# Shaping a nanobody against an OmpR/PhoB-type domain

The target is an OmpR/PhoB-type domain-containing protein.

Target sequence: MAARELCNTSARIQLTAIESLLINTLALSTERICSKQELIAGINKDPVAYSGLEMCLSRLQSKFRAAFDERLFRSVRNRGYCLVQDLKITH

Starting nanobody, numbered sequentially along the chain: QVQLVESGGGLVQPGGSLRLSCAASGSISSVNTMGWYRQAPGEQRESVASMDDGGSTNYADSVKGRFTISRDNAKNTVALQMNSLKPEDTAVYYCHALIDTGYDFGMYWGQGTQVTVSS

Computed backbone of the complex, before any changes:
């Protein structure tokens, strides 16, 4: 279905469809690094027109921090963003 | 602690120019996108211009050709050159940046600077 989770033995968070696509796009990419444009394409949005990526990354990081007290994303200078955690999405 | 500080707002006549500046300071590992939003009274906040750390820019249609965003990555500053100002550009302008602090990652905002365009 549309809803997915990140979880460990202690906690779970629900992901929106866009959040799930972001995580999958990063997890499947080479070195787990994606440019802004690659992420926007991975969530099925037009890289030219869509302006919500940074807010989505920020909000998802906050949700992850609140549940797990850990980092989710890292900025990679001149390359984009990567996942810091070794993640599995559950359905 | 991360702090964004804007400067350069003010009162100007239609057709005039202003330059806004914003510096990010504090515990910063890297700064990704920097940019400007604005909010006029009774309106929703809107994106004006942004630039990523590789220099790619994005502008709102209403400001293209009149506003130019620039960055100094060594000083973590962003500037907005606003030319041919119109009364509809009157708003509070907010600097923002997506910042990796080494500990956390998120969007940071300045307190805003008023730009008023009137005769």
């Amino acid at each position: 279905m549309a809803a997915r989770e990140l979880c460990n033995t202690s906690a779970r968070i629900q992901l929106t469809a866009i959040e799930s696509l972001l995580i999958n796009t990063l997890a499947l990419s080479t070195e787990r690094i994606c440019s802004k444009q690659e992420l926007i394409a991975g969530i099925n949005k037009d890289p030219v027109a869509y302006s919500g990526l940074e807010m989505c990354l920020s909000r998802l990081q906050s949700k992850f921090r609140a549940a797990f007290d850990e980092r989710l994303f890292r900025s990679v200078r001149n390359r984009g963003y990567c996942l810091v955690q070794d993640l599995k999405i559950t359905h | 602690q991360v702090q964004l500080v804007e400067s350069g707002g003010g009162l100007v006549q239609p057709g005039g120019s202003l330059r806004l500046s914003c510096a990010a300071s504090g515990s910063i590992s890297s700064v990704n996108t920097m940019g400007w939003y604005r909010q006029a009274p009774g309106e929703q906040r809107e994106s004006v211009a942004s630039m990523d750390d590789g220099g790619s820019t994005n502008y709102a249609d209403s400001v293209k050709g009149r506003f130019t965003i620039s960055r100094d990555n060594a000083k973590n500053t962003v500037a907005l050159q606003m030319n041919s100002l119109k009364p509809e550009d009157t708003a509070v302008y907010y600097c923002h940046a997506l910042i990796d602090t080494g500990y956390d990652f998120g969007m940071y905002w300045g307190q805003g600077t008023q730009v008023t365009v009137s005769s």

All structures and binding effects described here are predictions, and none has been measured.

## CDR3 and the target's helical face

The first variant changes the binder's aspartate 100 to isoleucine and aspartate 104 to asparagine, both in CDR3. Predicted affinity is severely compromised. In the starting design, Asp100 forms a salt bridge with target Arg71 and hydrogen-bonds to the backbone of target Ser75, while Asp104 pairs with target Arg65. With both charges gone, the model cannot place the binder reliably. Losing the salt bridges is the likely cause, though the two swaps cannot be weighed separately.

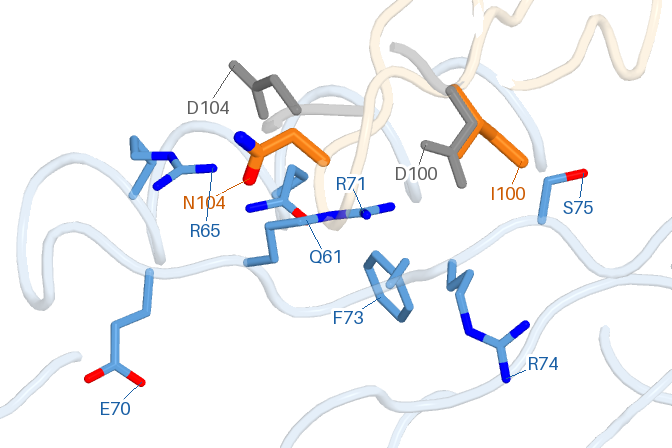
Aspartate 100 to isoleucine and aspartate 104 to asparagine, laid onto the earlier pose, with old side chains gray, new ones orange, and target residues including Arg65, Arg71 and Ser75 blue. The close-ups each come from a single predicted structure, whose polar contacts are dashed; the text goes by what most predictions agree on, which may be fewer bonds.

Next, leucine 98 in CDR3 goes to glutamate. The model suggests this leaves affinity lower than that of the starting design. Leu98 rests against target Glu54 and Tyr81, whereas the variant has no dependable bound arrangement. An acid pressed against Glu54 would presumably suffer both charge repulsion and the cost of shedding water.

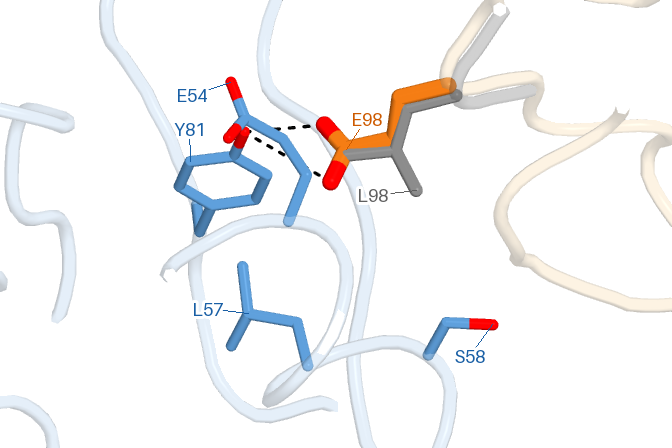
Leucine 98 to glutamate, beside target Glu54, Leu57 and Tyr81.

For the swap of phenylalanine 105 to methionine, also in CDR3, we'd expect stronger binding than the starting design's. Methionine keeps the ring's contacts with target Leu57, Phe73, Ser75 and Tyr81 but gives up Gln61, which now touches and hydrogen-bonds to binder Asp104. A slimmer, flexible side chain may fill this largely hydrophobic patch while freeing Gln61 for a polar partner. This variant becomes the current lead.

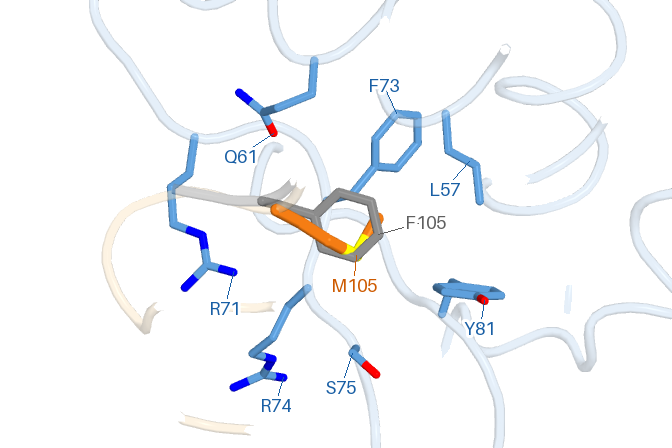
Phenylalanine 105 to methionine, among target Leu57, Gln61, Phe73 and Tyr81.

## Around target Lys36, Glu54 and Tyr81

In CDR2, serine 50 goes to tyrosine, and affinity is estimated to be lower than that of the current lead. The serine has no lasting contact with the target, while the tyrosine reaches target Lys36. That added contact does not explain the loss, although a bulky ring could disturb the binder's own neighboring side chains.

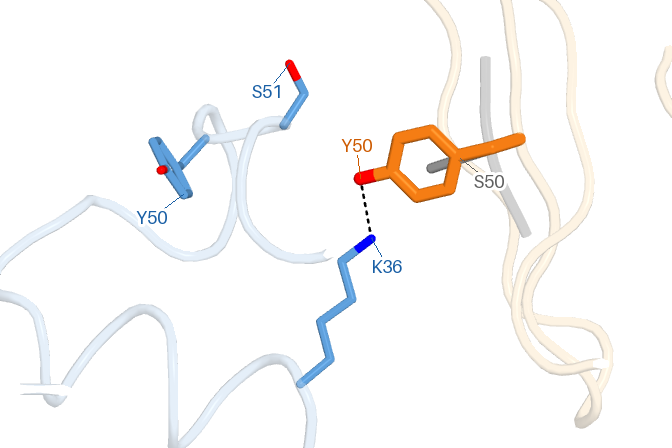
Binder serine 50 to tyrosine, with the target's Lys36, Tyr50 and Ser51.

Changing asparagine 32 to aspartate in CDR1, together with methionine 105 back to phenylalanine, likely makes a looser binder. Asn32 hydrogen-bonds to target Ser75 and Tyr81. Aspartate keeps the Tyr81 bond, loses the other and brings a negative charge close to target Glu54. Meanwhile the phenylalanine reclaims target Gln61, and binder Asp104 loses its hold there. Position 105 has already shown a preference for methionine, so the aspartate's share is uncertain.

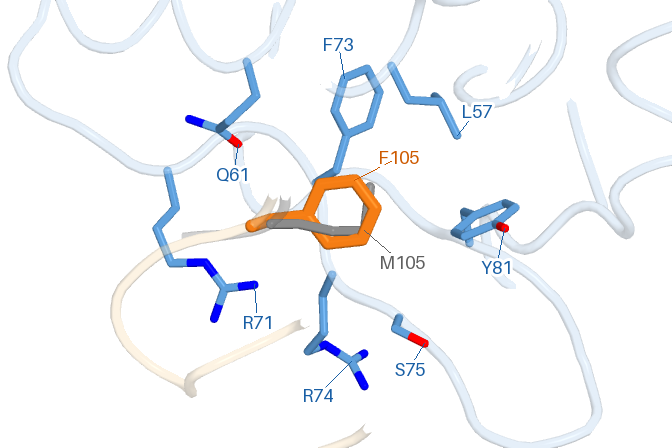
Methionine 105 to phenylalanine, among target Leu57, Gln61, Phe73 and Tyr81.

From what the model says, swapping methionine 107 to glutamine in CDR3 likely diminishes binding a great deal. Met107 lies against target Glu54, and its backbone hydrogen-bonds to target Ser58. With glutamine, no convincing complex emerges. Since glutamine is similar in length and could make the same backbone bond, the nonpolar character of methionine is probably what matters.

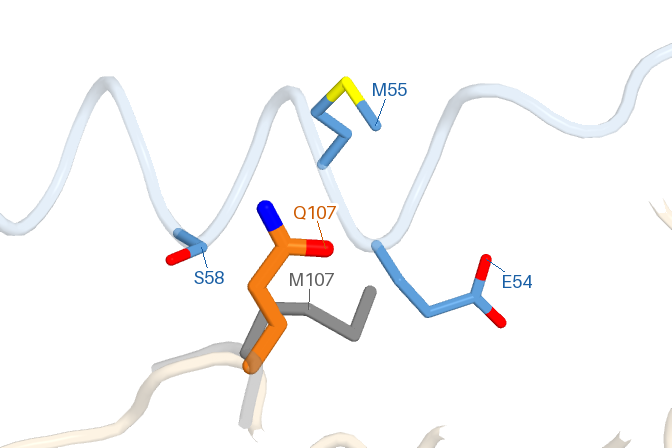
Methionine 107 to glutamine, near target Glu54, Met55 and Ser58.

## The loops at target Arg71 and Arg77

The next variant combines serine 50 to glycine in CDR2 with glycine 102 to arginine in CDR3. Predicted affinity is compromised. Position 50 still makes no stable contact, and position 102 keeps its backbone hydrogen bond to target Arg71, now joined by one from binder Thr101. In CDR1, however, Asn32 loses its bond to target Ser75 and Thr33 its bond to target Glu54. Either a positive charge near Arg71 or a more flexible CDR2 might shift how the binder sits.

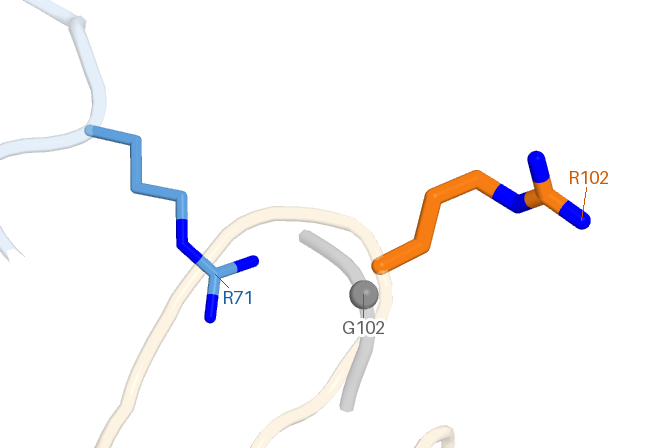
Glycine 102 to arginine, next to target Arg71.

In CDR1, serine 29 goes to aspartate and serine 30 to tyrosine. The model suggests the pair leaves affinity higher than before. The serines only graze target Arg77 and Ser75, respectively. Tyr30 lies across both of those residues and hydrogen-bonds to the backbone of target Asn78, while Asp29 finds no consistent partner. The contacts point to the tyrosine, with its broad ring and terminal hydroxyl, but this variant does not separate the two. Both swaps join Met105 in the current lead.

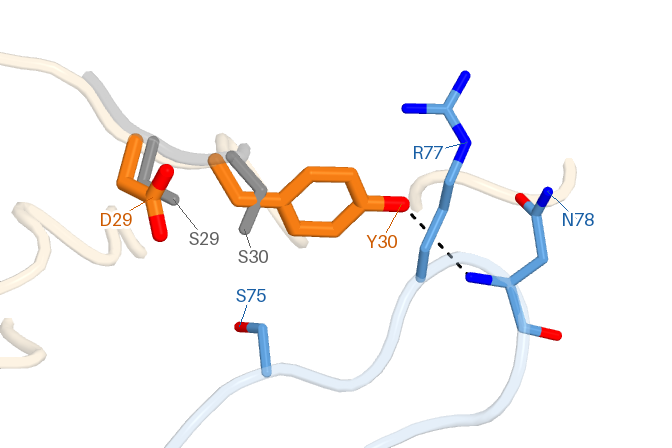
Serine 30 to tyrosine and serine 29 to aspartate, by target Ser75, Arg77 and Asn78.

## The helix from target Ser58 to Arg65

For tyrosine 103 to aspartate in CDR3, we'd expect binding on par with the current lead's. The tyrosine side chain touches and hydrogen-bonds to target Arg65, but aspartate keeps only the bond from its own backbone to that arginine. Binder Tyr30 also loses its bond to target Asn78, and binder Asp104 no longer nestles against target Gln61. These losses appear to cost little, and the lead retains Tyr103.

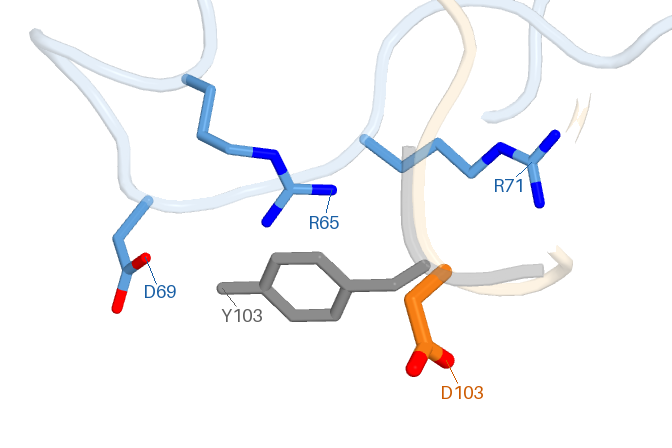
Tyrosine 103 to aspartate, near target Arg65, Asp69 and Arg71.

Swapping glycine 106 to leucine, further along CDR3, likely makes a tighter binder. Glycine scarcely reaches target Ser58, whereas leucine settles against both Ser58 and Gln61, about a helical turn apart. These target residues are polar, but their carbon atoms offer a surface that leucine can cover, which plausibly accounts for the gain. Leu106 is carried forward.

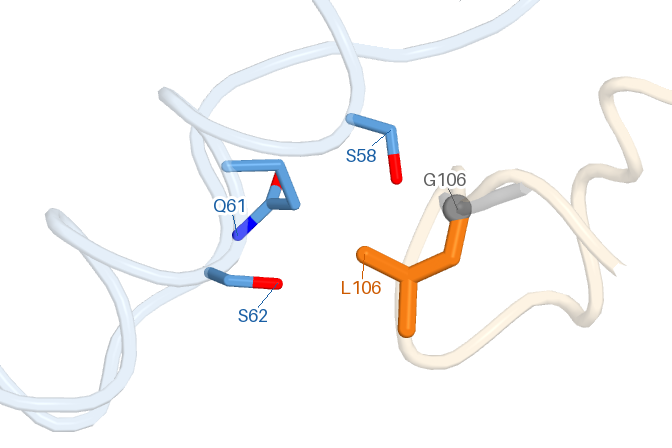
Glycine 106 to leucine, alongside target Ser58, Gln61 and Ser62.

The following variant returns the binder's aspartate 29 to serine and leucine 106 to glycine. From what the model says, this likely diminishes binding. Position 29 gives up only a glancing touch on target Arg77, while position 106 loses its snug fit on target Ser58 and Gln61. Binder Asn32 gains a hydrogen bond to target Tyr81, apparently without making up the difference. Removing the leucine could explain the result alone, so the value of Asp29 remains open.

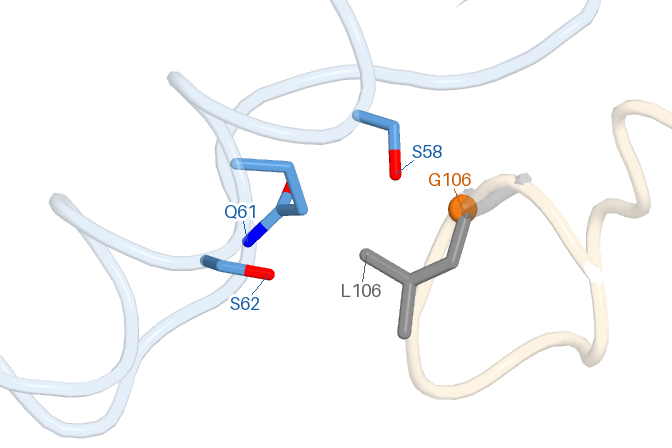
Leucine 106 to glycine, alongside target Ser58, Gln61 and Ser62.

With the binder's asparagine 32 changed to aspartate and leucine 106 to arginine, the model again points to diminished binding. Asp32 forms a salt bridge with target Lys36 and a hydrogen bond to target Tyr81, but it drops the bond to target Ser75 and sits near the like charge of Glu54. Arg106 leaves target Ser58 and Gln61 for Ser62. Either swap could be responsible, and the new salt bridge does not rescue the pair.

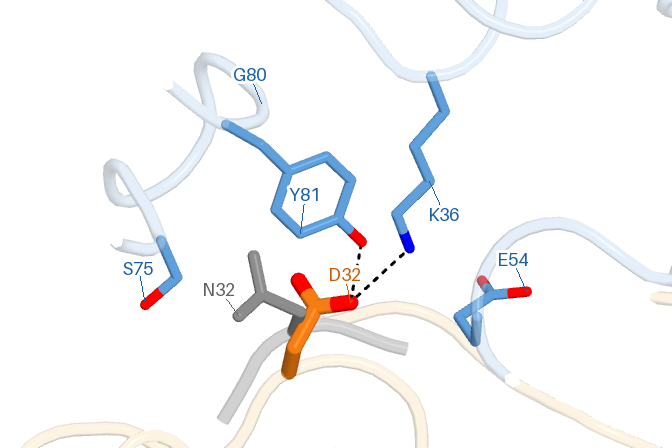
Asparagine 32 to aspartate, among target Lys36, Glu54, Ser75 and Tyr81.

## The CDR3 tip at target Arg65 and Arg71

Binder aspartate 100 now goes to proline, and predicted affinity is badly compromised. Asp100 ties the loop to target Arg71 and Ser75, and with proline there is no trustworthy placement of the binder. Proline removes the carboxylate and also constrains the backbone. The earlier isoleucine variant lacked that carboxylate too, making its loss a plausible common cause.

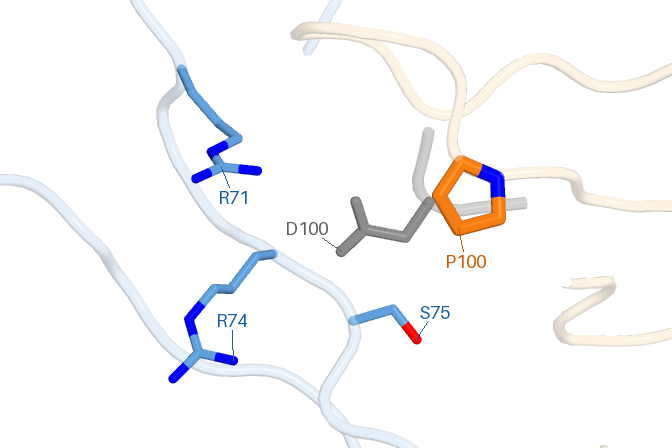
Aspartate 100 to proline, by target Arg71, Arg74 and Ser75.

Next come aspartate 104 to proline and leucine 106 to isoleucine in the same loop. The model suggests they leave affinity far lower than before. Pro104 still touches target Gln61 and Arg65 but cannot make the aspartate's hydrogen bond or salt bridge, and Ile106 keeps Gln61 while losing target Ser58. Binder Tyr103 loses its backbone bond to Arg65, and binder Asp100 fits less closely on target Ser75, suggesting a distorted loop. An added bond from binder Asn32 to target Tyr81 does not compensate.

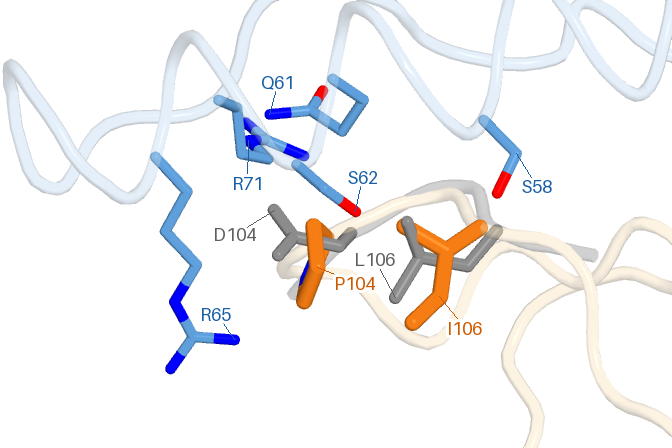
Aspartate 104 to proline and leucine 106 to isoleucine, facing target Ser58, Gln61 and Arg65.

For asparagine 58 to glycine in CDR2, paired with aspartate 104 to glutamate in CDR3, affinity is estimated to be below the current lead's. Binder Asn58 only brushes target Pro47 and Val48, and glycine loses even that. Glu104 preserves the salt bridge to target Arg65 and still touches Gln61, but no longer hydrogen-bonds to it. Elsewhere, binder Asn32 switches its bond from target Ser75 to Tyr81, and binder Met105 reaches target Arg74. Glutamate may be too long to serve both partners, though the glycine could also contribute.

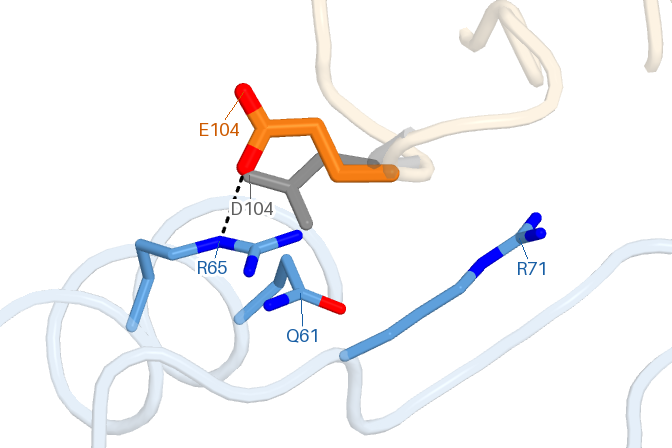
Aspartate 104 to glutamate, with target Gln61, Arg65 and Arg71.

Changing the binder's tyrosine 103 to glutamate likely makes it neither tighter nor looser. The ring's contact with target Arg65 disappears, while the backbone hydrogen bond to that residue survives. As with aspartate here, the position seems to work mainly through its backbone, and an acid gains no salt bridge just by being near an arginine. The current lead stays unchanged.

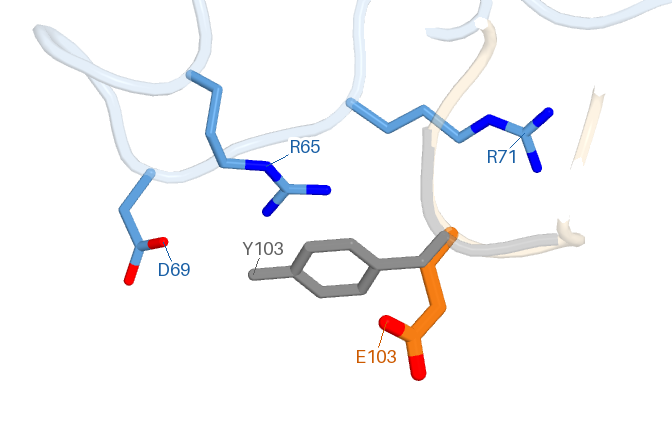
Tyrosine 103 to glutamate, near target Arg65, Asp69 and Arg71.

## CDR1 and CDR3 on either side of target Ser75

From what the model says, asparagine 32 to lysine in CDR1 likely has little effect on binding. Lysine gives up the hydrogen bond to target Ser75 and stretches along target Gly80 and Tyr81. Binder Asp29 gains a salt bridge with target Arg77, while binder Tyr30 slips off Ser75. The gains and losses may roughly cancel, and Asn32 stays in the lead.

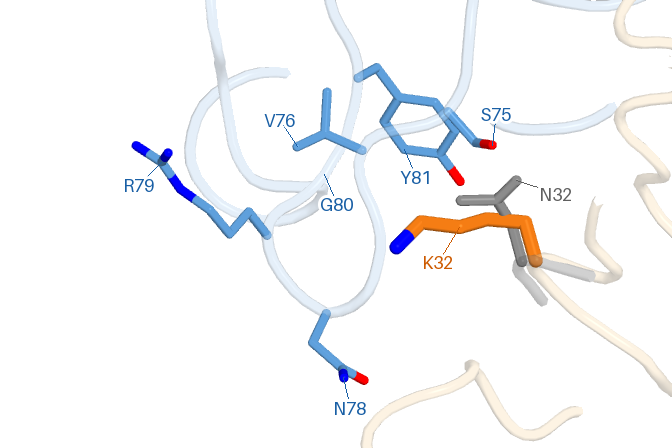
Asparagine 32 to lysine, beside target Ser75, Gly80 and Tyr81.

Another variant pairs tyrosine 30 to threonine in CDR1 with aspartate 104 to tyrosine in CDR3. Predicted affinity falls sharply. In the lead, Tyr30 engages target Ser75, Arg77 and Asn78, and Asp104 holds target Gln61 and Arg65. The variant cannot be positioned on the target with any certainty. Threonine probably lacks the reach of the ring, and tyrosine cannot replace a charged group, so both loops may lose their grip together.

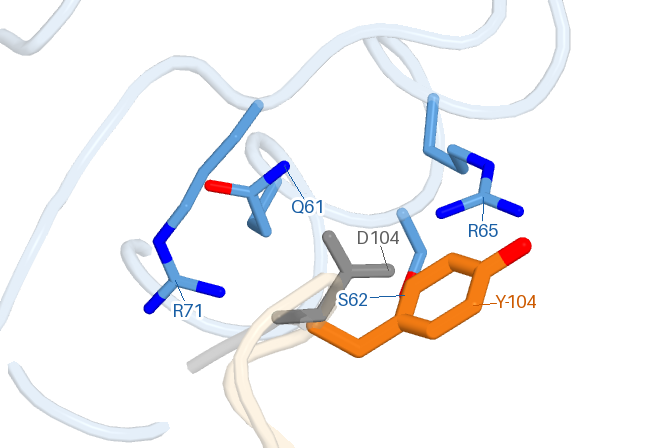
Aspartate 104 to tyrosine, with target Gln61, Ser62, Arg65 and Arg71.

## The whole interface

The best design carries serine 29 to aspartate, serine 30 to tyrosine, phenylalanine 105 to methionine and glycine 106 to leucine. It is predicted to bind far better than the starting nanobody, and its interface is modelled with confidence.

Final sequence: QVQLVESGGGLVQPGGSLRLSCAASGSIDYVNTMGWYRQAPGEQRESVASMDDGGSTNYADSVKGRFTISRDNAKNTVALQMNSLKPEDTAVYYCHALIDTGYDMLMYWGQGTQVTVSS

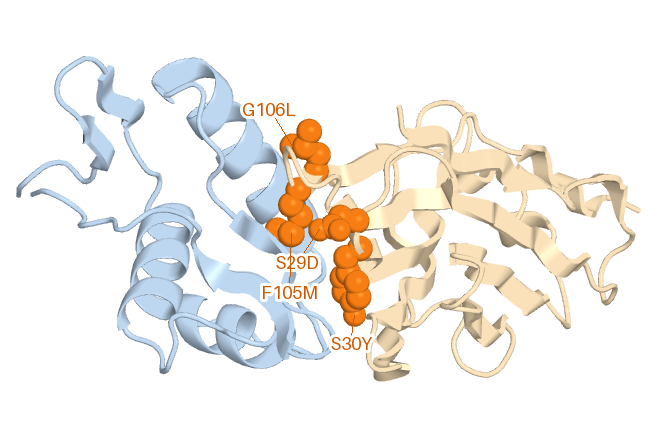
The final complex, with the target pale blue, the binder pale orange and the side chains that differ from the start as orange spheres.

The predictions favor a binder whose CDR3 combines well-placed acids with nonpolar side chains. Asp100 meets target Arg71 and Ser75, and Asp104 meets target Arg65 and Gln61. Every variant that alters either fares worse, although position 104 is never changed alone. The favored nonpolar residues are Leu98 and Met107 against target Glu54, methionine in preference to phenylalanine at 105 against target Leu57, Phe73 and Tyr81, and Leu106 over target Ser58 and Gln61.

In CDR1, the predictions favor Tyr30 reaching target Ser75, Arg77 and Asn78, with the contribution of the accompanying Asp29 unresolved. Binder Thr33 and framework Trp109 contact target Glu54 and Met55, respectively, but are untested. There is latitude at binder position 103, which accepts either acid, and at 32, which accepts lysine.

The predictions argue against polar replacements at binder positions 98 and 107, new acids near target Glu54, proline in place of the CDR3 aspartates, and tyrosine at binder position 50.